The target is the catalytic subunit of bacterial molybdopterin synthase: MFEITERPIAVDQMIKAVEHEGNGAVVTFLGVVRAHSKGKAVRYLEYEAYAEMAVPKLSEIGQEIHQRWGLERVAIVHRVGHLEIGETAVAIAVGSPHRSEAFEACHYAIDRIKSFVPVWKKEVWEDGEVWVGREGG

The starting binder is a nanobody (VHH): QVKLEESGGGLVQAGRSLRLSCAASEHISSLAAMGWFRQAPGKERESVAVIFLLSGKLSYADSVKGRFTISRDNAKKTLYLQMNSLKPEDTAVYYCAADGFDGSGGYSWGQGTQVTVSS

Folding the sequences together gives this model.
Amino acid sequence: MFEITERPIAVDQMIKAVEHEGNGAVVTFLGVVRAHSKGKAVRYLEYEAYAEMAVPKLSEIGQEIHQRWGLERVAIVHRVGHLEIGETAVAIAVGSPHRSEAFEACHYAIDRIKSFVPVWKKEVWEDGEVWVGREGG
Amino acid sequence: QVKLEESGGGLVQAGRSLRLSCAASEHISSLAAMGWFRQAPGKERESVAVIFLLSGKLSYADSVKGRFTISRDNAKKTLYLQMNSLKPEDTAVYYCAADGFDGSGGYSWGQGTQVTVSS
């Protein structure tokens, strides 16, 4: 499951999508909209993506995880559009026989999303706004 | 890394217009996004206008909507900002920025051009 969506992220469905009887661990990462960034009060975020390229690049991250850790149970969903404080912007779920690989693969995934996937974040403050660039979580 | 060079800044009376240009070292069609940002003394750098080059979508800051227009000339490798009905609050250093399509993330920045709007 590798998706760009304008809808709230269904984290329970992502956890189900990575279920396997061989799993000894499932690790999830939730990138959540914070009320403050770099000392500024954030009113909301806006995310923009080019989904036609973003979805294949998310899938490619999944293949990189398979190549490095042998893991096949990976789901990544990024929400786009207007997000309020407390909403989940990005979610990752990794199923693994052992917890070490799940944590490592999950950490790799969020770093790769930030550097590889064409998703941009705008922070809207009380007194301005800025497209901060490609940024995950 | 794309190199960016801004021009067209200067001193202008309120209510008048300026056009900023940003020359890119690479073909604009190979970039994922480009935009204009500004920073006034003692303030954080803020977005003015951004174009998402793959989709063609535009984003303007609320403070400039209806007054500023971002555009491009792919043949000249140039990004423009048309700034109409200028106000003293528009006084800032204006920066051109580009996001390359090479997977590295982050913006490449120009050196900036000063725009000063007198009342």

The site centres on target strands carrying E48, Y50, W120 and the stretch from E129 to G133, which includes W131. A helix adds M53, and loops add P118 and R134. The nanobody meets this surface with its binding loops, mainly CDR2 and CDR3, and part of its framework. Residues are numbered sequentially along each chain, with no antibody numbering scheme.

All structures and changes in binding here are computed by a model, and none is measured. Each design makes one mutation in the template, the best binder so far, and is compared with it.

What happens with Y107T, in CDR3?

Result: A large predicted loss. The binder's Y107 lies against target W131, V132 and G133 and hydrogen bonds to the backbone of W131 and G133. With threonine, the model cannot place the binder reliably. Threonine also has a hydroxyl, but is probably too short to replace the ring along this strand.

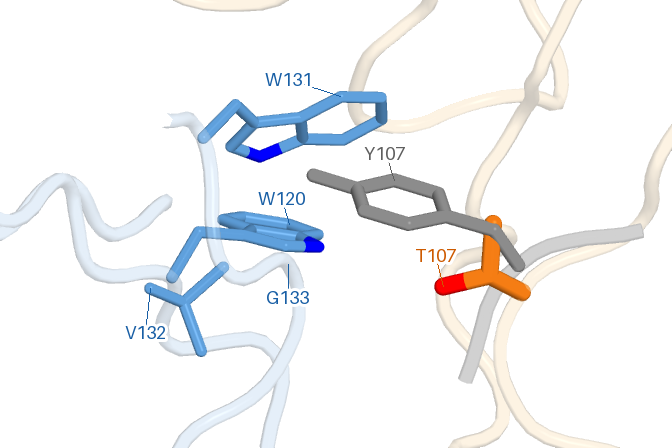
Y107T, with the old side chain in gray, the new one in orange and target W120, W131, V132 and G133 in blue. Dashes in these pictures mark polar contacts in a single prediction; the description keeps to bonds found in a majority of the models.

How does L53I, in CDR2, fare?

Result: It comes out ahead in the prediction, and L53I joins the template. Neither leucine nor isoleucine makes a lasting contact with the target, so the contacts do not explain the gain. Isoleucine branches closer to the backbone and might influence the shape of the loop.

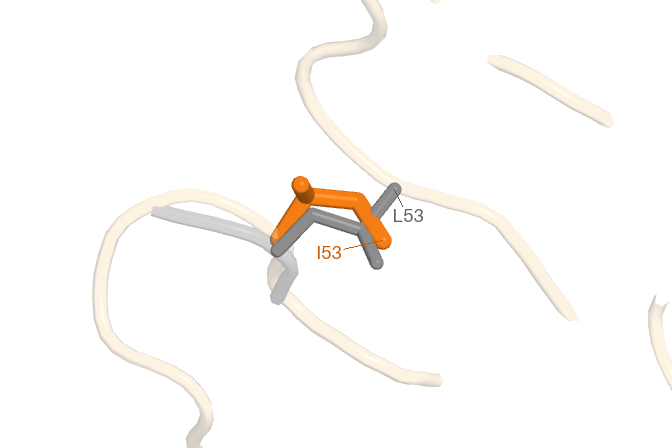
L53I, with no target residue near enough to be drawn.

What does F101G do in CDR3?

Result: Predicted affinity falls sharply. The binder's F101 rests against target M53, a good nonpolar partner for a ring, and the glycine design has no dependable modelled complex. Losing the side chain and making the loop more flexible could both contribute.

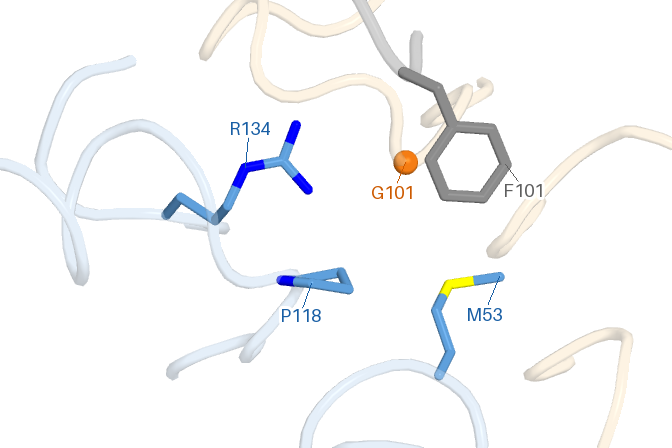
F101G beside target M53, P118 and R134.

What is the effect of F52M, in CDR2?

Result: This mutation is expected to hurt badly. The binder's F52 packs against target E48 and both tryptophans, W120 and W131. With methionine, the binding arrangement becomes uncertain. A flexible chain, though still hydrophobic, seems a poor substitute for a flat ring against these aromatic side chains.

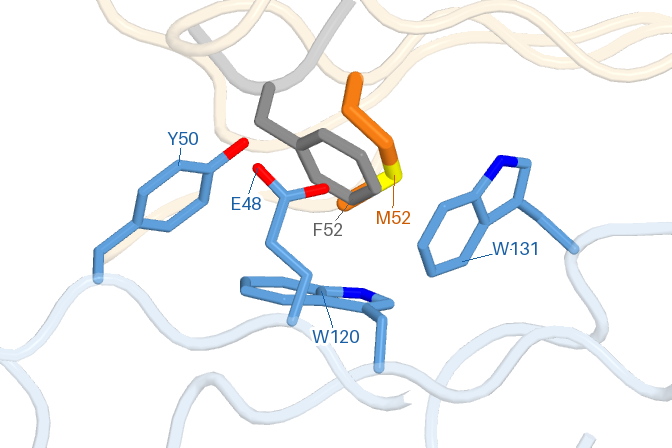
F52M with target E48, Y50, W120 and W131.

How does Y107W, in CDR3, compare with the template?

Result: Predicted affinity rises, and the template now carries Y107W along with L53I. Tyrosine hydrogen bonds to the backbone of target W131 and G133 and packs against V132 and G133. Tryptophan keeps only the bond to W131 and the packing against G133.

Elsewhere, binder S55 now touches target Y50, and binder G105 forms a backbone-to-backbone hydrogen bond with target R134, while binder F101 leaves target M53. The gain may therefore come from how the whole interface settles around the larger ring.

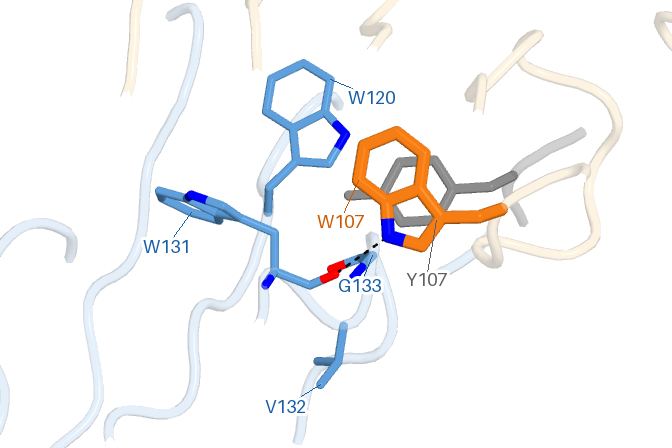
Y107W beside target W120, W131, V132 and G133.

What follows from A32G, in CDR1?

Result: The prediction is about level, and the template keeps A32. Alanine's methyl group rests on target W120, which glycine only grazes. Binder F101 gains a contact with that tryptophan, perhaps making up the difference.

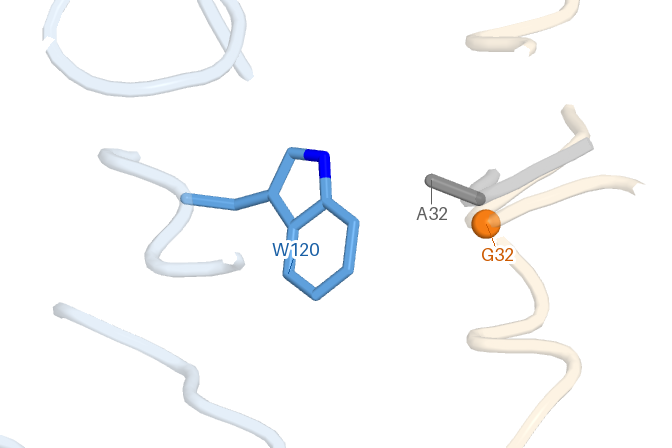
A32G next to target W120.

Where does L31F, also in CDR1, leave the design?

Result: It comes out behind in the prediction. Neither side chain holds a steady contact with the target. Binder F101 regains target M53, while binder E44, in the framework, loses target K40. These shifts suggest an indirect effect but give no clear cause.

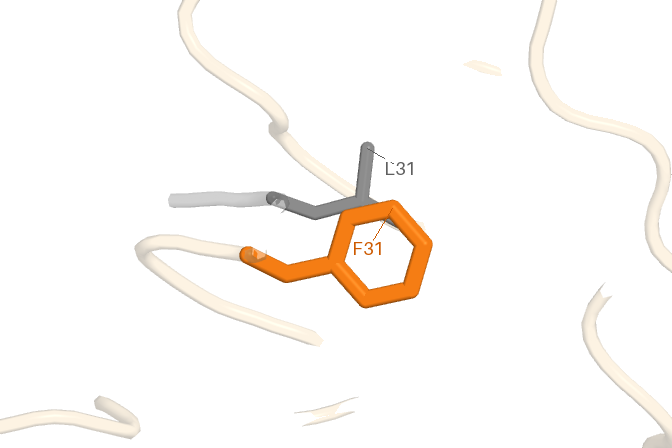
L31F, with no target residue within drawing range.

What happens with L54T, in CDR2?

Result: A predicted loss. Leucine reaches both Y50 and M53 of the target, whereas the shorter, more polar threonine touches only Y50. Binder F101 also trades target P118 for M53. This tyrosine and methionine patch appears to suit the longer hydrophobic side chain.

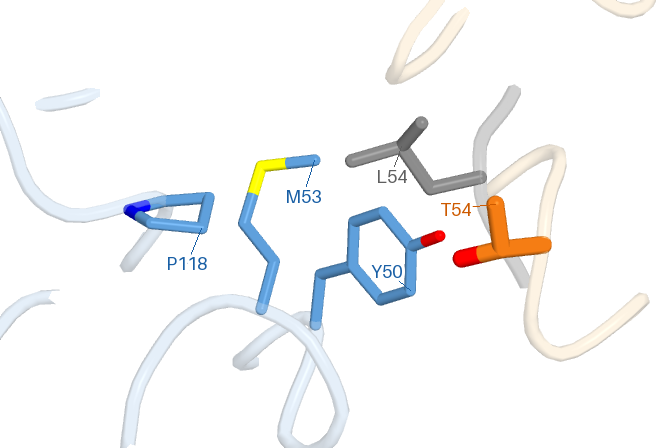
L54T with target Y50, M53 and P118.

How does D99M, in CDR3, fare?

Result: Predicted affinity falls. Aspartate hydrogen bonds to target W120 and forms a salt bridge with R134. Methionine replaces these with packing against W120 and G133. In addition, binder A33 loses target W120, and binder F101 moves from target P118 to M53 and gains a backbone hydrogen bond to R134. The new contacts apparently do not repay the loss of a carboxylate matched to both a hydrogen bond donor and a positive charge.

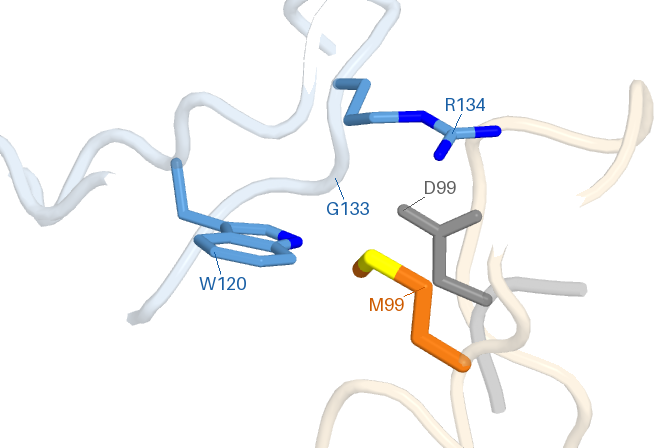
D99M beside target W120, G133 and R134.

What does S59Y do in CDR2?

Result: It is expected to hurt. Serine both touches target W131 and hydrogen bonds to it, while tyrosine only touches it. Binder S55 also loses target Y50, and binder F101 picks up target M53. Tyrosine's hydroxyl probably sits too far from the backbone to take over the serine's bond.

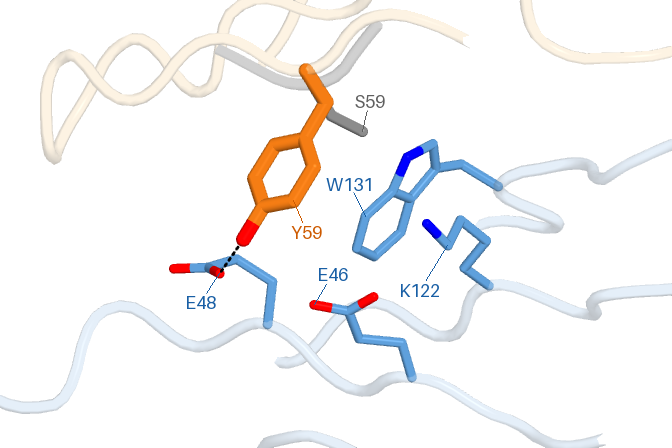
S59Y with target E46, E48, K122 and W131.

What is the effect of W107F, in CDR3?

Result: The design falls behind the template in the prediction. Phenylalanine lies along target W131, V132 and G133, but its ring has no donor to replace tryptophan's hydrogen bond to the W131 backbone. Again binder S55 loses target Y50 and binder F101 gains target M53. The hydrogen bond, which tyrosine also makes, may matter more than touching additional residues.

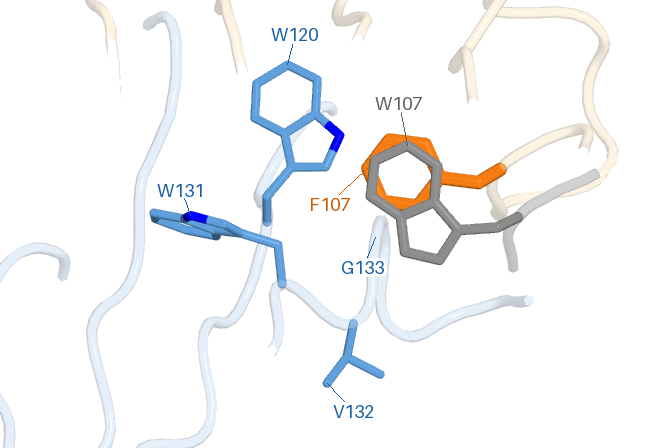
W107F next to target W120, W131, V132 and G133.

And what of W107M, at the same position?

Result: Predicted affinity drops steeply. Methionine has neither the ring that rests on target G133 nor the NH that bonds to the W131 backbone, and no trustworthy placement of the binder emerges. Taken with threonine and phenylalanine, this suggests that an aromatic ring is the basic requirement here and a donor is a further benefit.

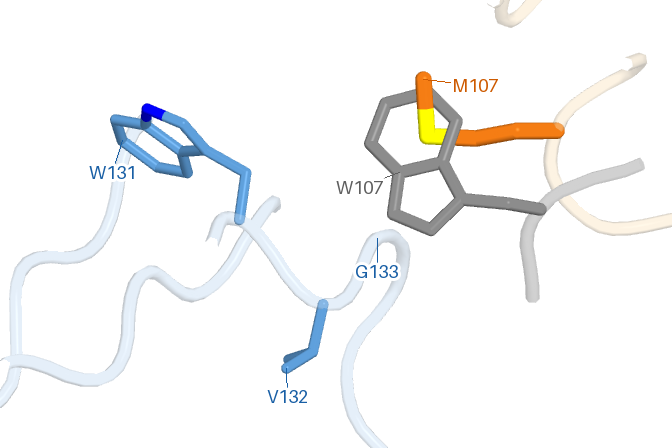
W107M with target W131, V132 and G133.

How does F52L, in CDR2, compare with the template?

Result: It comes out far behind in the prediction. Without the phenylalanine against target E48, W120 and W131, the model does not settle on a convincing complex. Leucine, like methionine, is nonpolar but lacks a broad flat face, so hydrophobicity alone seems insufficient.

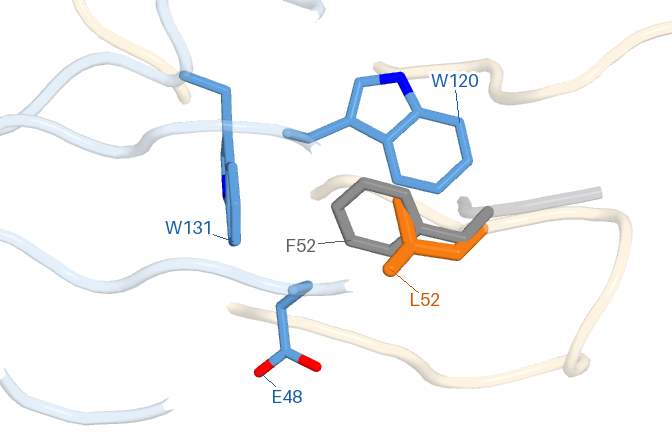
F52L beside target E48, W120 and W131.

What follows from S59L, in CDR2?

Result: A large predicted loss. Leucine still packs against target W131, but gives up the hydrogen bond and now presses on target E48. Nonpolar bulk beside this charged residue, the salt bridge partner of binder K57, may be why the cost is greater than with tyrosine.

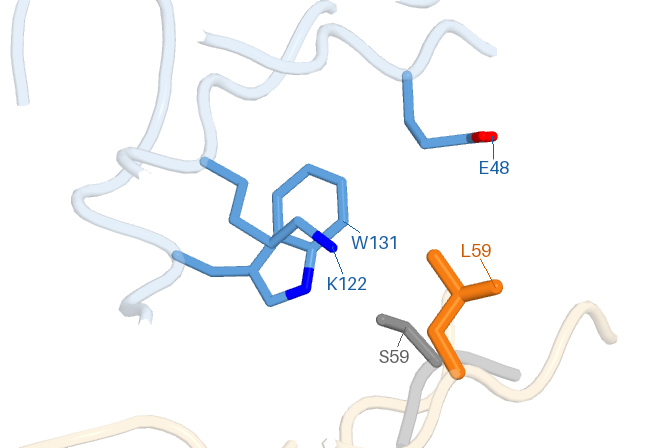
S59L with target E48, K122 and W131.

What happens with F101S, in CDR3?

Result: Predicted affinity falls. In the current template, F101 lies against target P118 and R134, whereas serine hardly reaches R134. Binder S55 also loses target Y50, and binder G105 loses its backbone bond to R134. The ring may help seat the binder as well as supplying contacts of its own.

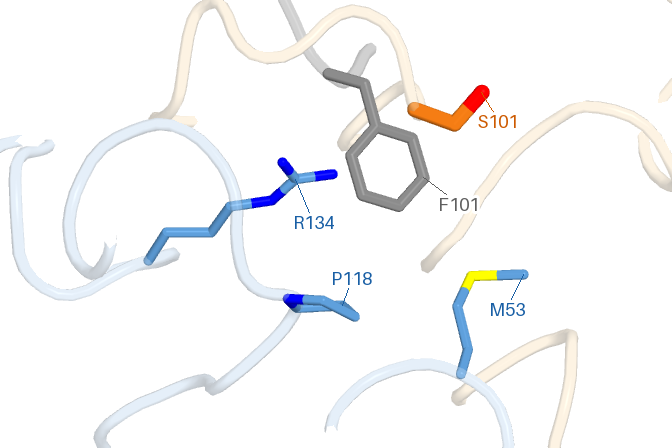
F101S next to target M53, P118 and R134.

How does F101Y fare at that position?

Result: Predicted affinity is essentially unchanged, so F101 stays in the template. Tyrosine preserves the packing against target P118 and R134 and also reaches M53. Set beside glycine and serine, it suggests that the ring is what counts, with little to gain from the hydroxyl.

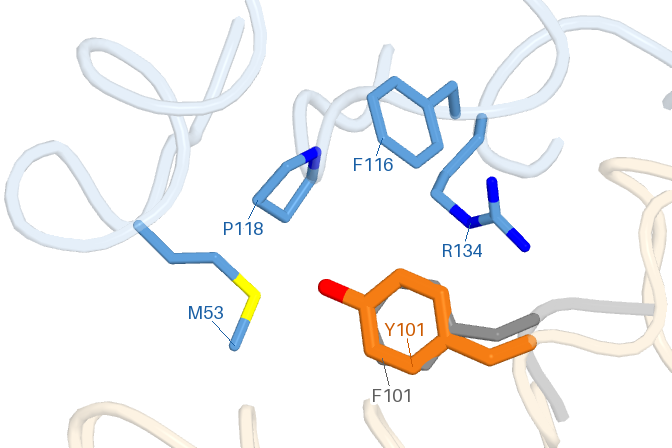
F101Y with target M53, F116, P118 and R134.

What does S55T do in CDR2?

Result: The prediction is roughly a tie, and the template retains S55. Both small hydroxyl side chains touch target Y50, and threonine's extra methyl group finds no new partner.

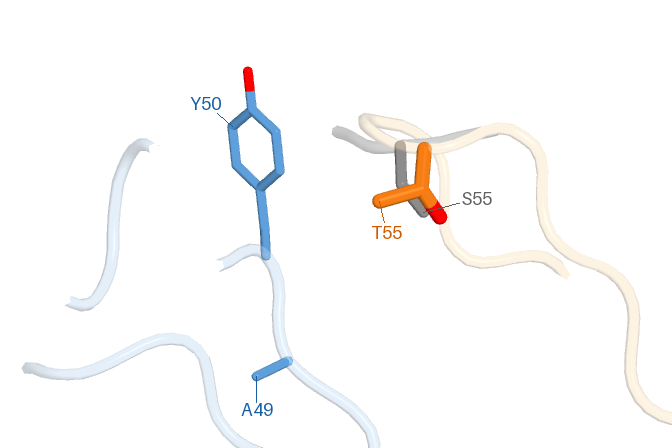
S55T beside target A49 and Y50.

What is the effect of F52E, in CDR2?

Result: It is expected to hurt severely. Phenylalanine sits against target E48, W120 and W131, but with glutamate the binder's position cannot be modelled with confidence. A negative charge near E48 is plausibly unfavorable. However, uncharged methionine and leucine also bring large predicted losses, so the missing ring is the likelier common cause.

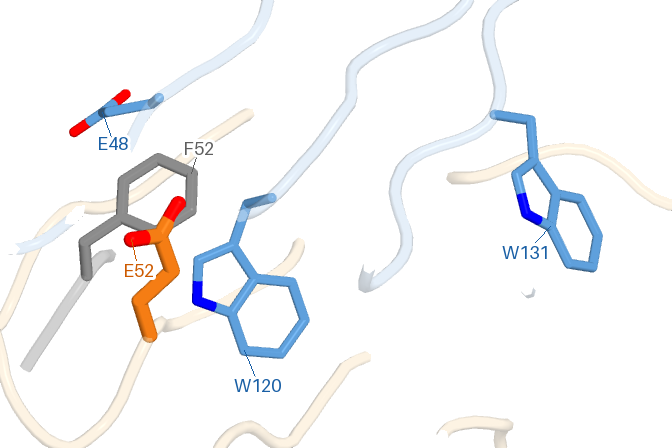
F52E with target E48, W120 and W131.

The best design overall carries L53I and Y107W. It comes out far ahead of the starting nanobody in the prediction, and confidence in its modelled interface is moderate.

Its sequence is: QVKLEESGGGLVQAGRSLRLSCAASEHISSLAAMGWFRQAPGKERESVAVIFILSGKLSYADSVKGRFTISRDNAKKTLYLQMNSLKPEDTAVYYCAADGFDGSGGWSWGQGTQVTVSS

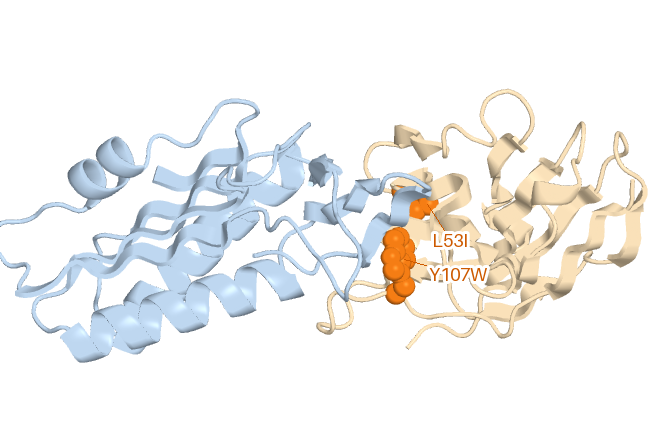
The whole final complex, with the target in pale blue, the binder in pale orange and the side chains changed by L53I and Y107W as orange spheres.

Against this target, the predictions favor aromatic side chains at three binder positions. Position 52 needs its phenylalanine against target W120 and W131. Position 107 does best with tryptophan, which provides both a ring and a hydrogen bond to the backbone of target W131. Position 101 accepts phenylalanine or tyrosine against target P118 and R134.

Around these rings, the predictions favor specific polar partners: the small S59 to hydrogen bond with target W131, and the acidic D99 to engage target W120 and R134. Leucine suits binder position 54, where it spans target Y50 and M53. Isoleucine is preferred to leucine at binder position 53, despite making no steady contact. Binder position 32 tolerates alanine or glycine, and 55 serine or threonine.

The changes to avoid, as modelled, are removing any of the three rings, trading the polar bonds at binder positions 59 and 99 for bulk, putting a shorter polar residue at 54, and placing phenylalanine at 31.